Side-chain substitutions in a minibinder against a flavodoxin-like domain-containing protein

The target is a flavodoxin-like domain-containing protein.

Target sequence: MSKPLIVYYSYSGTTRSLAEDIAIITDGDIRELIPEKPYSFTYNGATKEARSEIERGYCPKLLSGNEPIDDYDYIFIGTPNWFKSFAPPILSFLRSVDLKGKTVIPFCTHGGGGFGQIEINIAQECPDAKLLPGLAVTGDFEEQQVQDWLLCLSCLKQL

Starting binder sequence: QLFTLEEIEEFQKILAEDFDEFKKYFIKKAAEKDPDFDIEDDYEFNFGRGDFKQFLENYKKMLAQ

Predicted structure:
């Protein structure tokens, strides 16, 4: 596999931990999406902000994430599952880059909802990209789950 | 502030022992204290154990100020 790019948003560090495992195993480059305005540190505040932004299709301004992706063939995109979707910083990224001809591999962390519509919603934003099977885990995930998934992806690509 | 230090520490104890029991207890307590709390949003927001752990630690630090 050519060197992948791992792009993610993380609220509490759980998605970051998964992204870091992927980057170590794949020897990939890692990129955190940081919205200019962080979500509330209160549970109720974060819930209300996230719901409103997702319902509106809001693209928060990113402090980073506008770097070119031309050098990568494989883009891992990681997010918590918020209201059955990816978090709004992911939309900002998807709208700021050209994924035509790239292979996209989603991953998410969740508290019980699995992927929800994340895979479908990413596919809708990048119809000219190839989407590979992603990984959805709880925050208590084990490294073996990540290794097994990445091995399966390697078999699918016939390197 | 919605919660006292004692309540936050109770949340931390339950969270460490049983995440499902914690979510039931937290949702009940939050709804009792905040009339604007939307129980359906909590089911769909999908906060995990790590998210709640970070939330409770940050809340505790805020109360100490």
């Amino acid at each position: 596999m050519s060197k992948p790019l791992i792009v993610y948003y993380s609220y509490s560090g759980t998605t970051r931990s998964l992204a870091e495992d992927i980057a170590i195993i794949t020897d990939g480059d890692i990129r955190e999406l940081i919205p200019e305005k962080p979500y509330s540190f209160t549970y109720n505040g974060a819930t209300k902000e996230a719901r409103s932004e997702i319902e509106r299709g809001y693209c928060p301004k990113l402090l980073s994430g506008n770097e070119p992706i031309d050098d990568y063939d494989y883009i891992f995109i990681g997010t918590p599952n918020w209201f059955k979707s990816f978090a709004p910083p992911i939309l900002s990224f998807l709208r700021s880059v050209d994924l035509k001809g790239k292979t996209v591999i989603p991953f998410c962390t969740h508290g019980g909802g699995g992927f929800g519509q994340i895979e479908i919603n990413i596919a809708q934003e990048c119809p000219d990209a190839k989407l590979l099977p992603g990984l959805a885990v709880t925050g208590d995930f084990e490294e073996q789950q990540v290794q097994d998934w990445l091995l399966c992806l390697s078999c699918l690509k016939q390197l | 502030q919605l919660f006292t230090l004692e309540e936050i520490e109770e949340f931390q104890k339950i969270l460490a022992e049983d995440f499902d029991e914690f979510k039931k207890y937290f949702i009940k307590k939050a709804a009792e204290k905040d009339p604007d709390f939307d129980i359906e949003d909590d089911y769909e927001f999908n906060f995990g154990r790590g998210d709640f752990k970070q939330f409770l630690e940050n809340y505790k630090k805020m109360l100490a100020q």

All structures and binding changes here come from computational modelling, and none is measured.

The first variant carries E44R, a charge reversal in the binder's third helix. The starting design, our current lead, has no reliable placement on the target, so E44 has no partners we can name. Compared with the lead, the binder carrying E44R shows a loss of predicted affinity. It cannot be placed either, which leaves the loss unexplained.

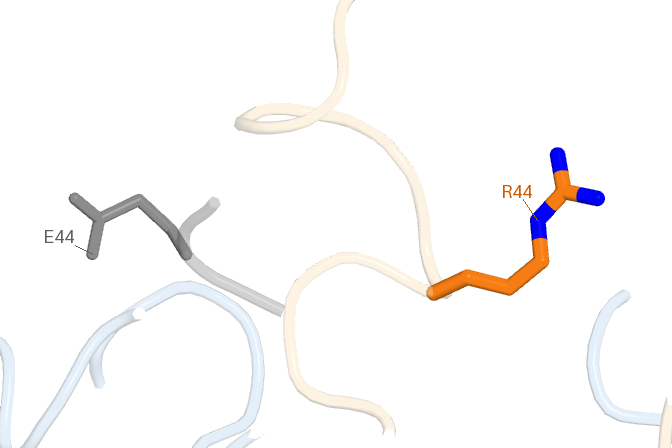
Close-up of E44R, with the old side chain gray and the new one orange; target residues, blue in these views, are too distant to appear here. Here and below, any dashes link polar atoms that lie close in one sampled model; the description keeps to bonds found in a majority of the models.

F37T replaces an aromatic loop residue, whose partners are likewise unknown, with a small polar one. The predicted affinity it confers about equals that of the current lead. The binding mode stays uncertain, and F37 is retained.

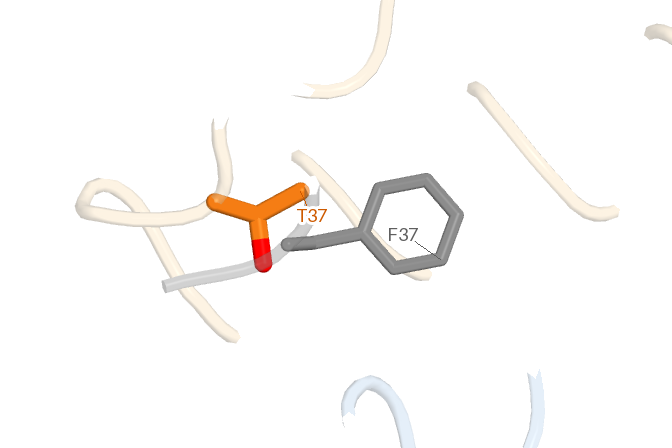
Close-up of F37T, with no target residue near enough to draw.

N46T puts a branched side chain in the loop after helix 3, again with no earlier contacts to go on. In this variant, modelled recognition of the target is poorer than in the current lead. No dependable complex emerges to show why, and the asparagine stays.

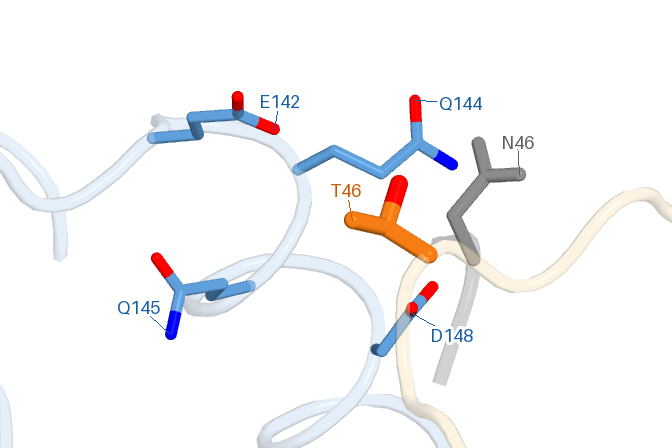
N46T, with the old binder overlaid on the variant's pose near target E142, Q144, Q145 and D148.

D41W trades a small acid of unknown role in helix 3 for a bulky indole. Relative to the current lead, this binder is predicted to lose affinity. Its position is still unresolved, so we cannot tell whether the lost charge or the added bulk matters.

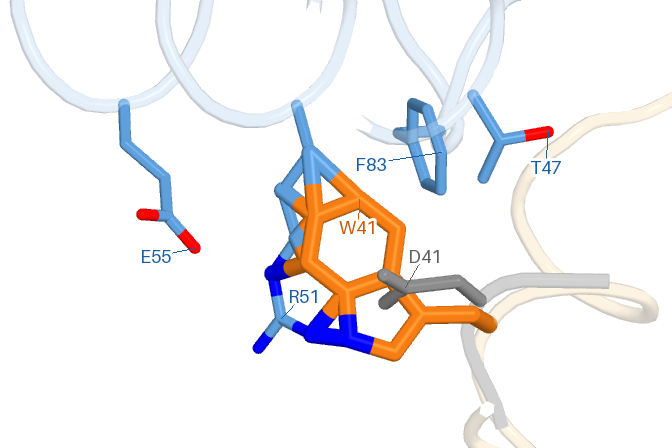
D41W with target T47, R51, E55 and F83.

D34Y/D51Y turns two aspartates into tyrosines, one in a loop and one in helix 4, neither with assignable contacts. The computed affinity of the pair trails that of the current lead. There is no trustworthy geometry to interpret, and neither substitution can be blamed alone.

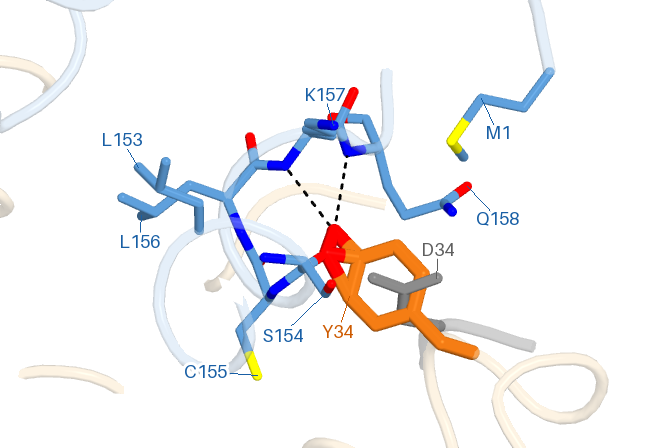
D34Y, with the old binder overlaid on the variant's pose near target M1 and L153 through Q158.

F45Q exchanges a helix 3 ring, its partners still undefined, for a polar amide. Recognition is predicted to be poorer than in the current lead, so the starting design stands. The position may need a hydrophobic side chain, though this variant gives no settled structure to confirm it.

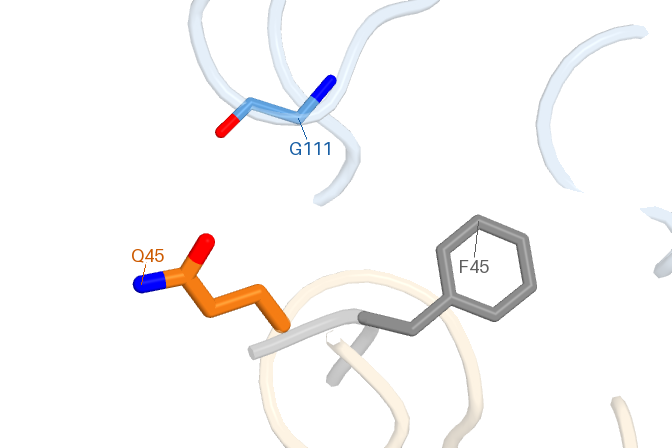
F45Q, with the old binder overlaid on the variant's pose near target G111.

G48D adds a side chain in the loop before helix 4, where the glycine has no established contact. Against the current lead, the binder carrying G48D shows a gain in predicted affinity. The complex is now well defined, with D48 resting against target T14 and hydrogen bonding to it. A side chain that reaches this polar spot probably helps anchor the loop, and replacing glycine may also stiffen it. G48D becomes the current lead.

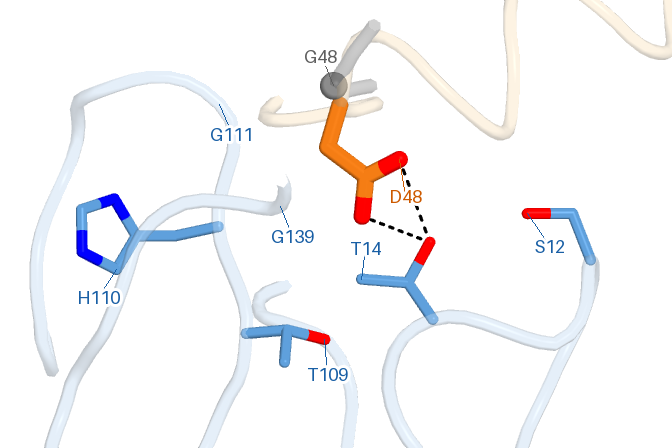
G48D with target S12, T14, T109, H110, G111 and G139.

E40L/F47Y alters E40 in helix 3, which has no persistent target contact, and loop residue F47, which lies against target Y11 and Y43. The predicted affinity of this pair falls far below that of the current lead, and the defined binding mode is lost. An added hydroxyl may be hard to accommodate among those rings, but E40L could also contribute.

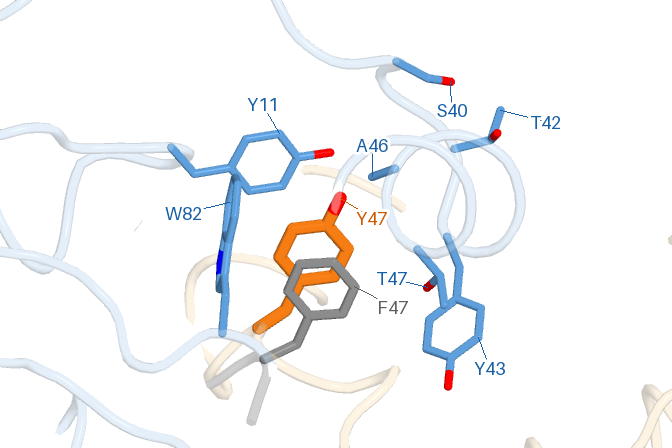
F47Y overlaid on the earlier design's pose, with target Y11, Y43, A46 and W82.

Q54I changes a helix 4 glutamine that leans on target S12. In this variant, modelled recognition is about equal to that of the current lead. Isoleucine still touches S12. Elsewhere, binder E44 gains a backbone hydrogen bond with target K84 and binder F45 reaches target A46, while binder F47 leaves target Y11. These shifts seem to add up to little, and Q54I is not carried forward.

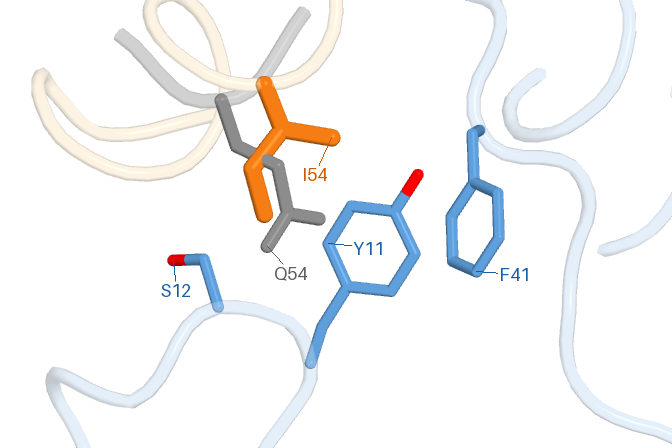
Q54I with target Y11, S12 and F41.

D51I replaces a helix 4 aspartate that sits against target Y11 and hydrogen bonds to target S12 through both backbone and side chain. Compared with the current lead, this binder shows a large loss of predicted affinity and can no longer be placed reliably. Isoleucine has no side-chain hydrogen bond to offer, which suggests that the polar link to S12 is an important anchor.

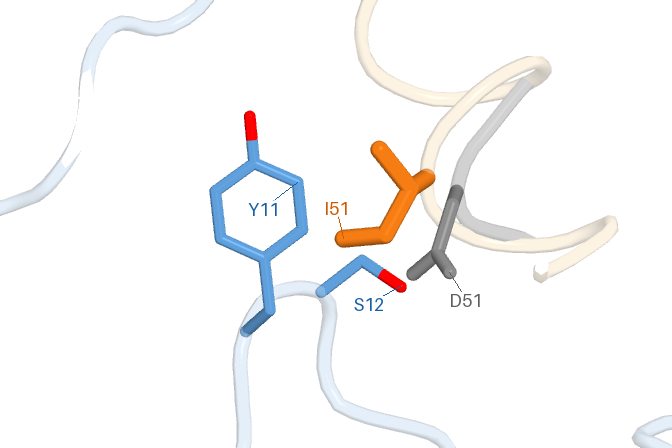
D51I overlaid on the earlier design's pose, with target Y11 and S12.

Further along helix 4, N58E changes an asparagine that touches target F41 and hydrogen bonds to its backbone. The expected affinity trails that of the current lead by a wide margin, and the docking becomes uncertain. An amide can donate a hydrogen bond to a backbone carbonyl, whereas glutamate cannot. That difference, with the extra length and charge, is a plausible cause.

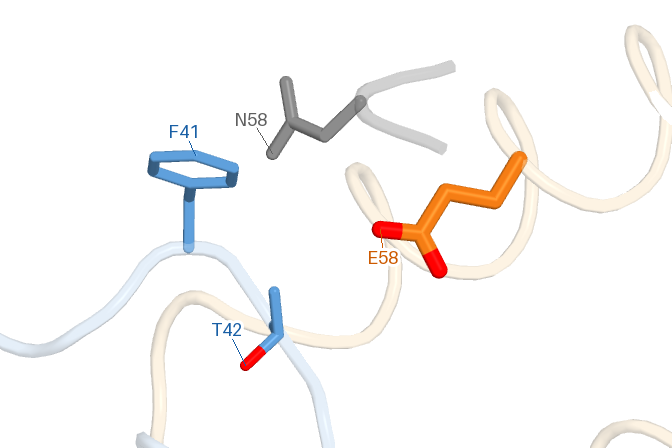
N58E overlaid on the earlier design's pose, with target F41 and T42.

F45E puts an acid where the helix 3 phenylalanine now lies against target T47 and F83. Predicted recognition is far poorer than in the current lead, and no clear binding mode remains. Burying a carboxylate against a largely nonpolar surface is probably costly, and the earlier glutamine result also fits a need for hydrophobic character here.

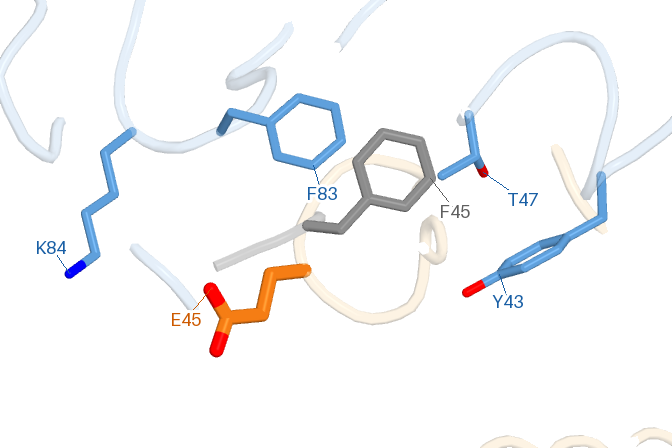
F45E overlaid on the earlier design's pose, with target Y43, T47, F83 and K84.

D51Q/F55Y changes two helix 4 residues: D51, the partner of target Y11 and S12, and F55, which nestles among target Y11, F41, T42 and Y43. Beside the current lead, this binder shows a steep drop in computed affinity, and its placement is unresolved. Disturbing the S12 link would agree with D51I, but the new hydroxyl at position 55 may share the blame.

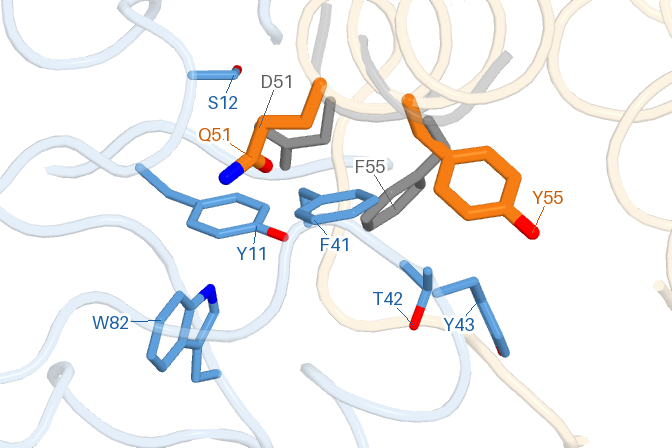
D51Q/F55Y overlaid on the earlier design's pose, with target Y11, S12, F41, T42, Y43 and W82.

F26L shrinks a helix 2 residue that rests on target Y43. The predicted affinity it confers is below that of the current lead. The binder adopts a different pose, with L26 against target L151 and C152, near the target's C terminus. The ring contact with Y43 may therefore help hold the binder at its previous site, and F26 is kept.

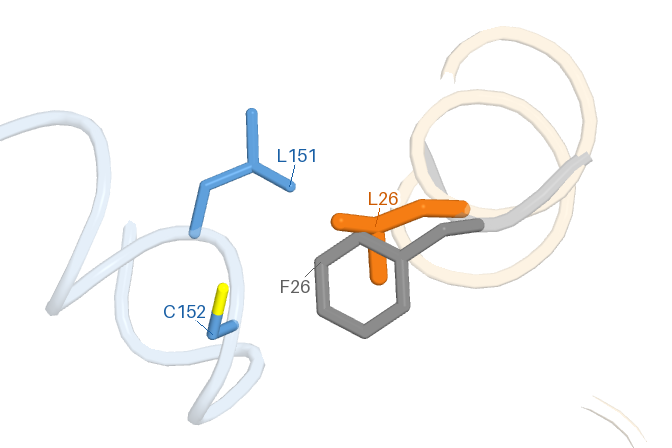
F26L, with the old binder overlaid on the variant's pose near target L151 and C152.

D42F/F55I replaces D42 in helix 3, which has no lasting target contact, and F55, the ring among target Y11, F41, T42 and Y43. In this variant, modelled recognition is greatly improved over the current lead. F42 now lies against target Y43, while the smaller I55 keeps only T42. Binder N46 also gains a hydrogen bond to target N81, and binder F47 and Q54 reach target A46 and F41, respectively. Approaching Y43 from helix 3 while trimming helix 4 may let the binder seat better, although the two effects cannot be separated. Both substitutions join G48D in the current lead.

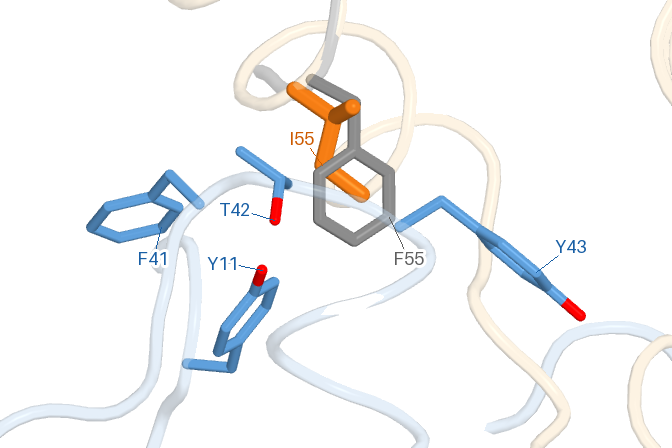
F55I with target Y11, F41, T42 and Y43.

K53M/Q54V makes two helix 4 positions hydrophobic. K53 has no consistent partner, and Q54 touches target S12 and F41. The computed affinity roughly matches that of the current lead. M53 remains unengaged and V54 keeps the same neighbours. Binder E44 gains a salt bridge with target R51, and binder I55 reaches target Y11 and Y43, without evident benefit. The pair is not adopted.

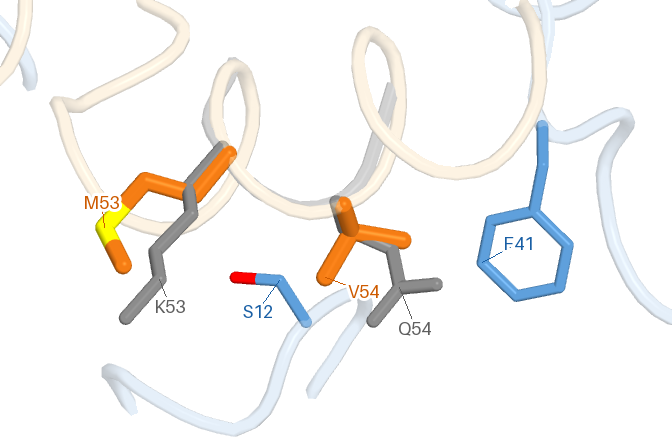
K53M/Q54V with target S12 and F41.

F45M changes the helix 3 ring that by now contacts target A46, T47, A50, W82 and F83. In comparison with the current lead, the binder carrying F45M gains predicted affinity. Methionine keeps these partners except A46, and binder I55 picks up target Y11. Unlike glutamine or glutamate, it preserves the nonpolar character, and its flexible chain probably fits the patch better than a rigid ring. F45M is added to the current lead.

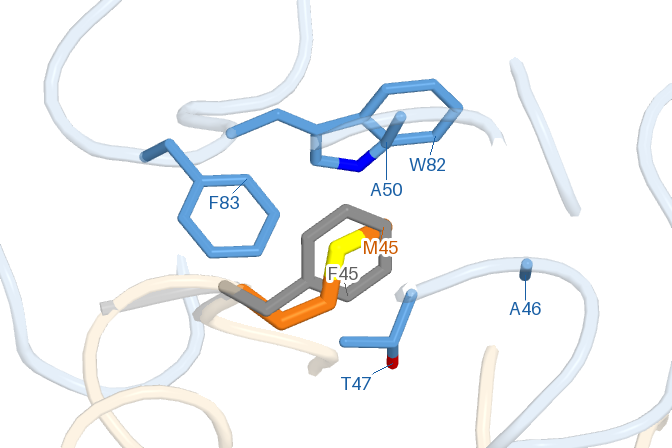
F45M with target A46, T47, A50, W82 and F83.

D48K reverses the charge of the loop residue that hydrogen bonds to target T14 and also touches G139. Predicted recognition is about the same as in the current lead. Lysine lies along target T14, T109, H110 and G139 and hydrogen bonds to T109. Binder D34 and N46 gain hydrogen bonds to target N44 and the G111 backbone, respectively, while binder F19, R49 and D51 lose their packing against target G111, D140 and S12. A polar side chain reaching this region seems to matter more than the sign of its charge. D48 stays.

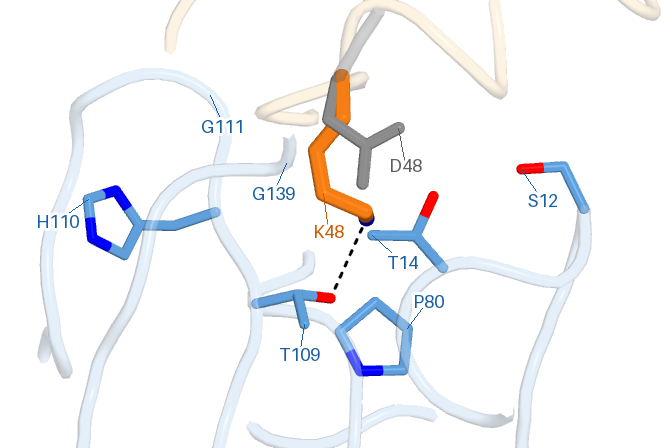
D48K with target T14, T109, H110, G111 and G139.

Q54A cuts the helix 4 glutamine beside target S12 and F41 back to a methyl group. Its expected affinity is about level with that of the current lead. Alanine retains F41 and lets go of S12, so, as isoleucine and valine also suggest, the amide appears dispensable. The lead is unchanged.

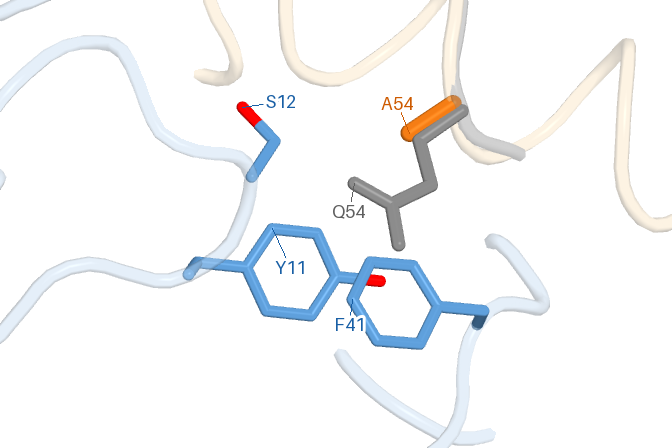
Q54A with target Y11, S12 and F41.

The best design overall is D42F/F45M/G48D/F55I, which has a well-defined modelled interface and is predicted to bind far better than the start.

Final binder sequence: QLFTLEEIEEFQKILAEDFDEFKKYFIKKAAEKDPDFDIEDFYEMNFDRGDFKQILENYKKMLAQ

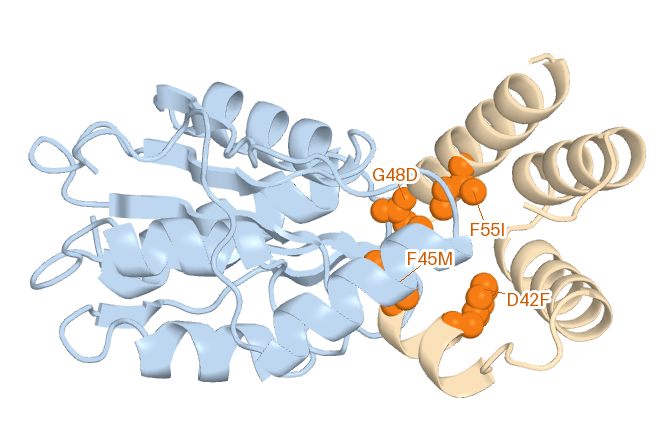
The whole final complex, with the target pale blue, the binder pale orange and the side chains that differ from the start as orange spheres.

The predictions favor a binder that surrounds target Y43 with aromatic side chains, here F26, F37, F42, F47 and F52. Beside this cluster, binder position 45 needs a hydrophobic residue against target T47, A50, W82 and F83, with methionine preferred to phenylalanine. F42 and the smaller I55 are favored as a pair, their separate contributions unknown.

Around that core, the models favor well-placed polar groups: binder D51 at target S12, binder N58 at the target F41 backbone, and binder N46 at target N81 and the G111 to G113 loop. At binder position 48, near target T14, aspartate outperforms glycine, and lysine does about as well as aspartate. In the final model, binder D41, E44 and R49 also form salt bridges with target R51, K84 and D140, respectively. The losses with D41W, E44R and N46T are compatible with these roles, though they arose in a binder with no defined pose.

The changes to avoid, on these predictions, are a polar or acidic residue at binder position 45, removal of the aspartate at 51, glutamate at 58 and leucine in place of the ring at 26. Tyrosine at 47 or 55 is suspect, but each was tried only alongside another substitution. Position 54 accepts glutamine, isoleucine, valine or alanine, so it offers room for variation with little expected change in affinity.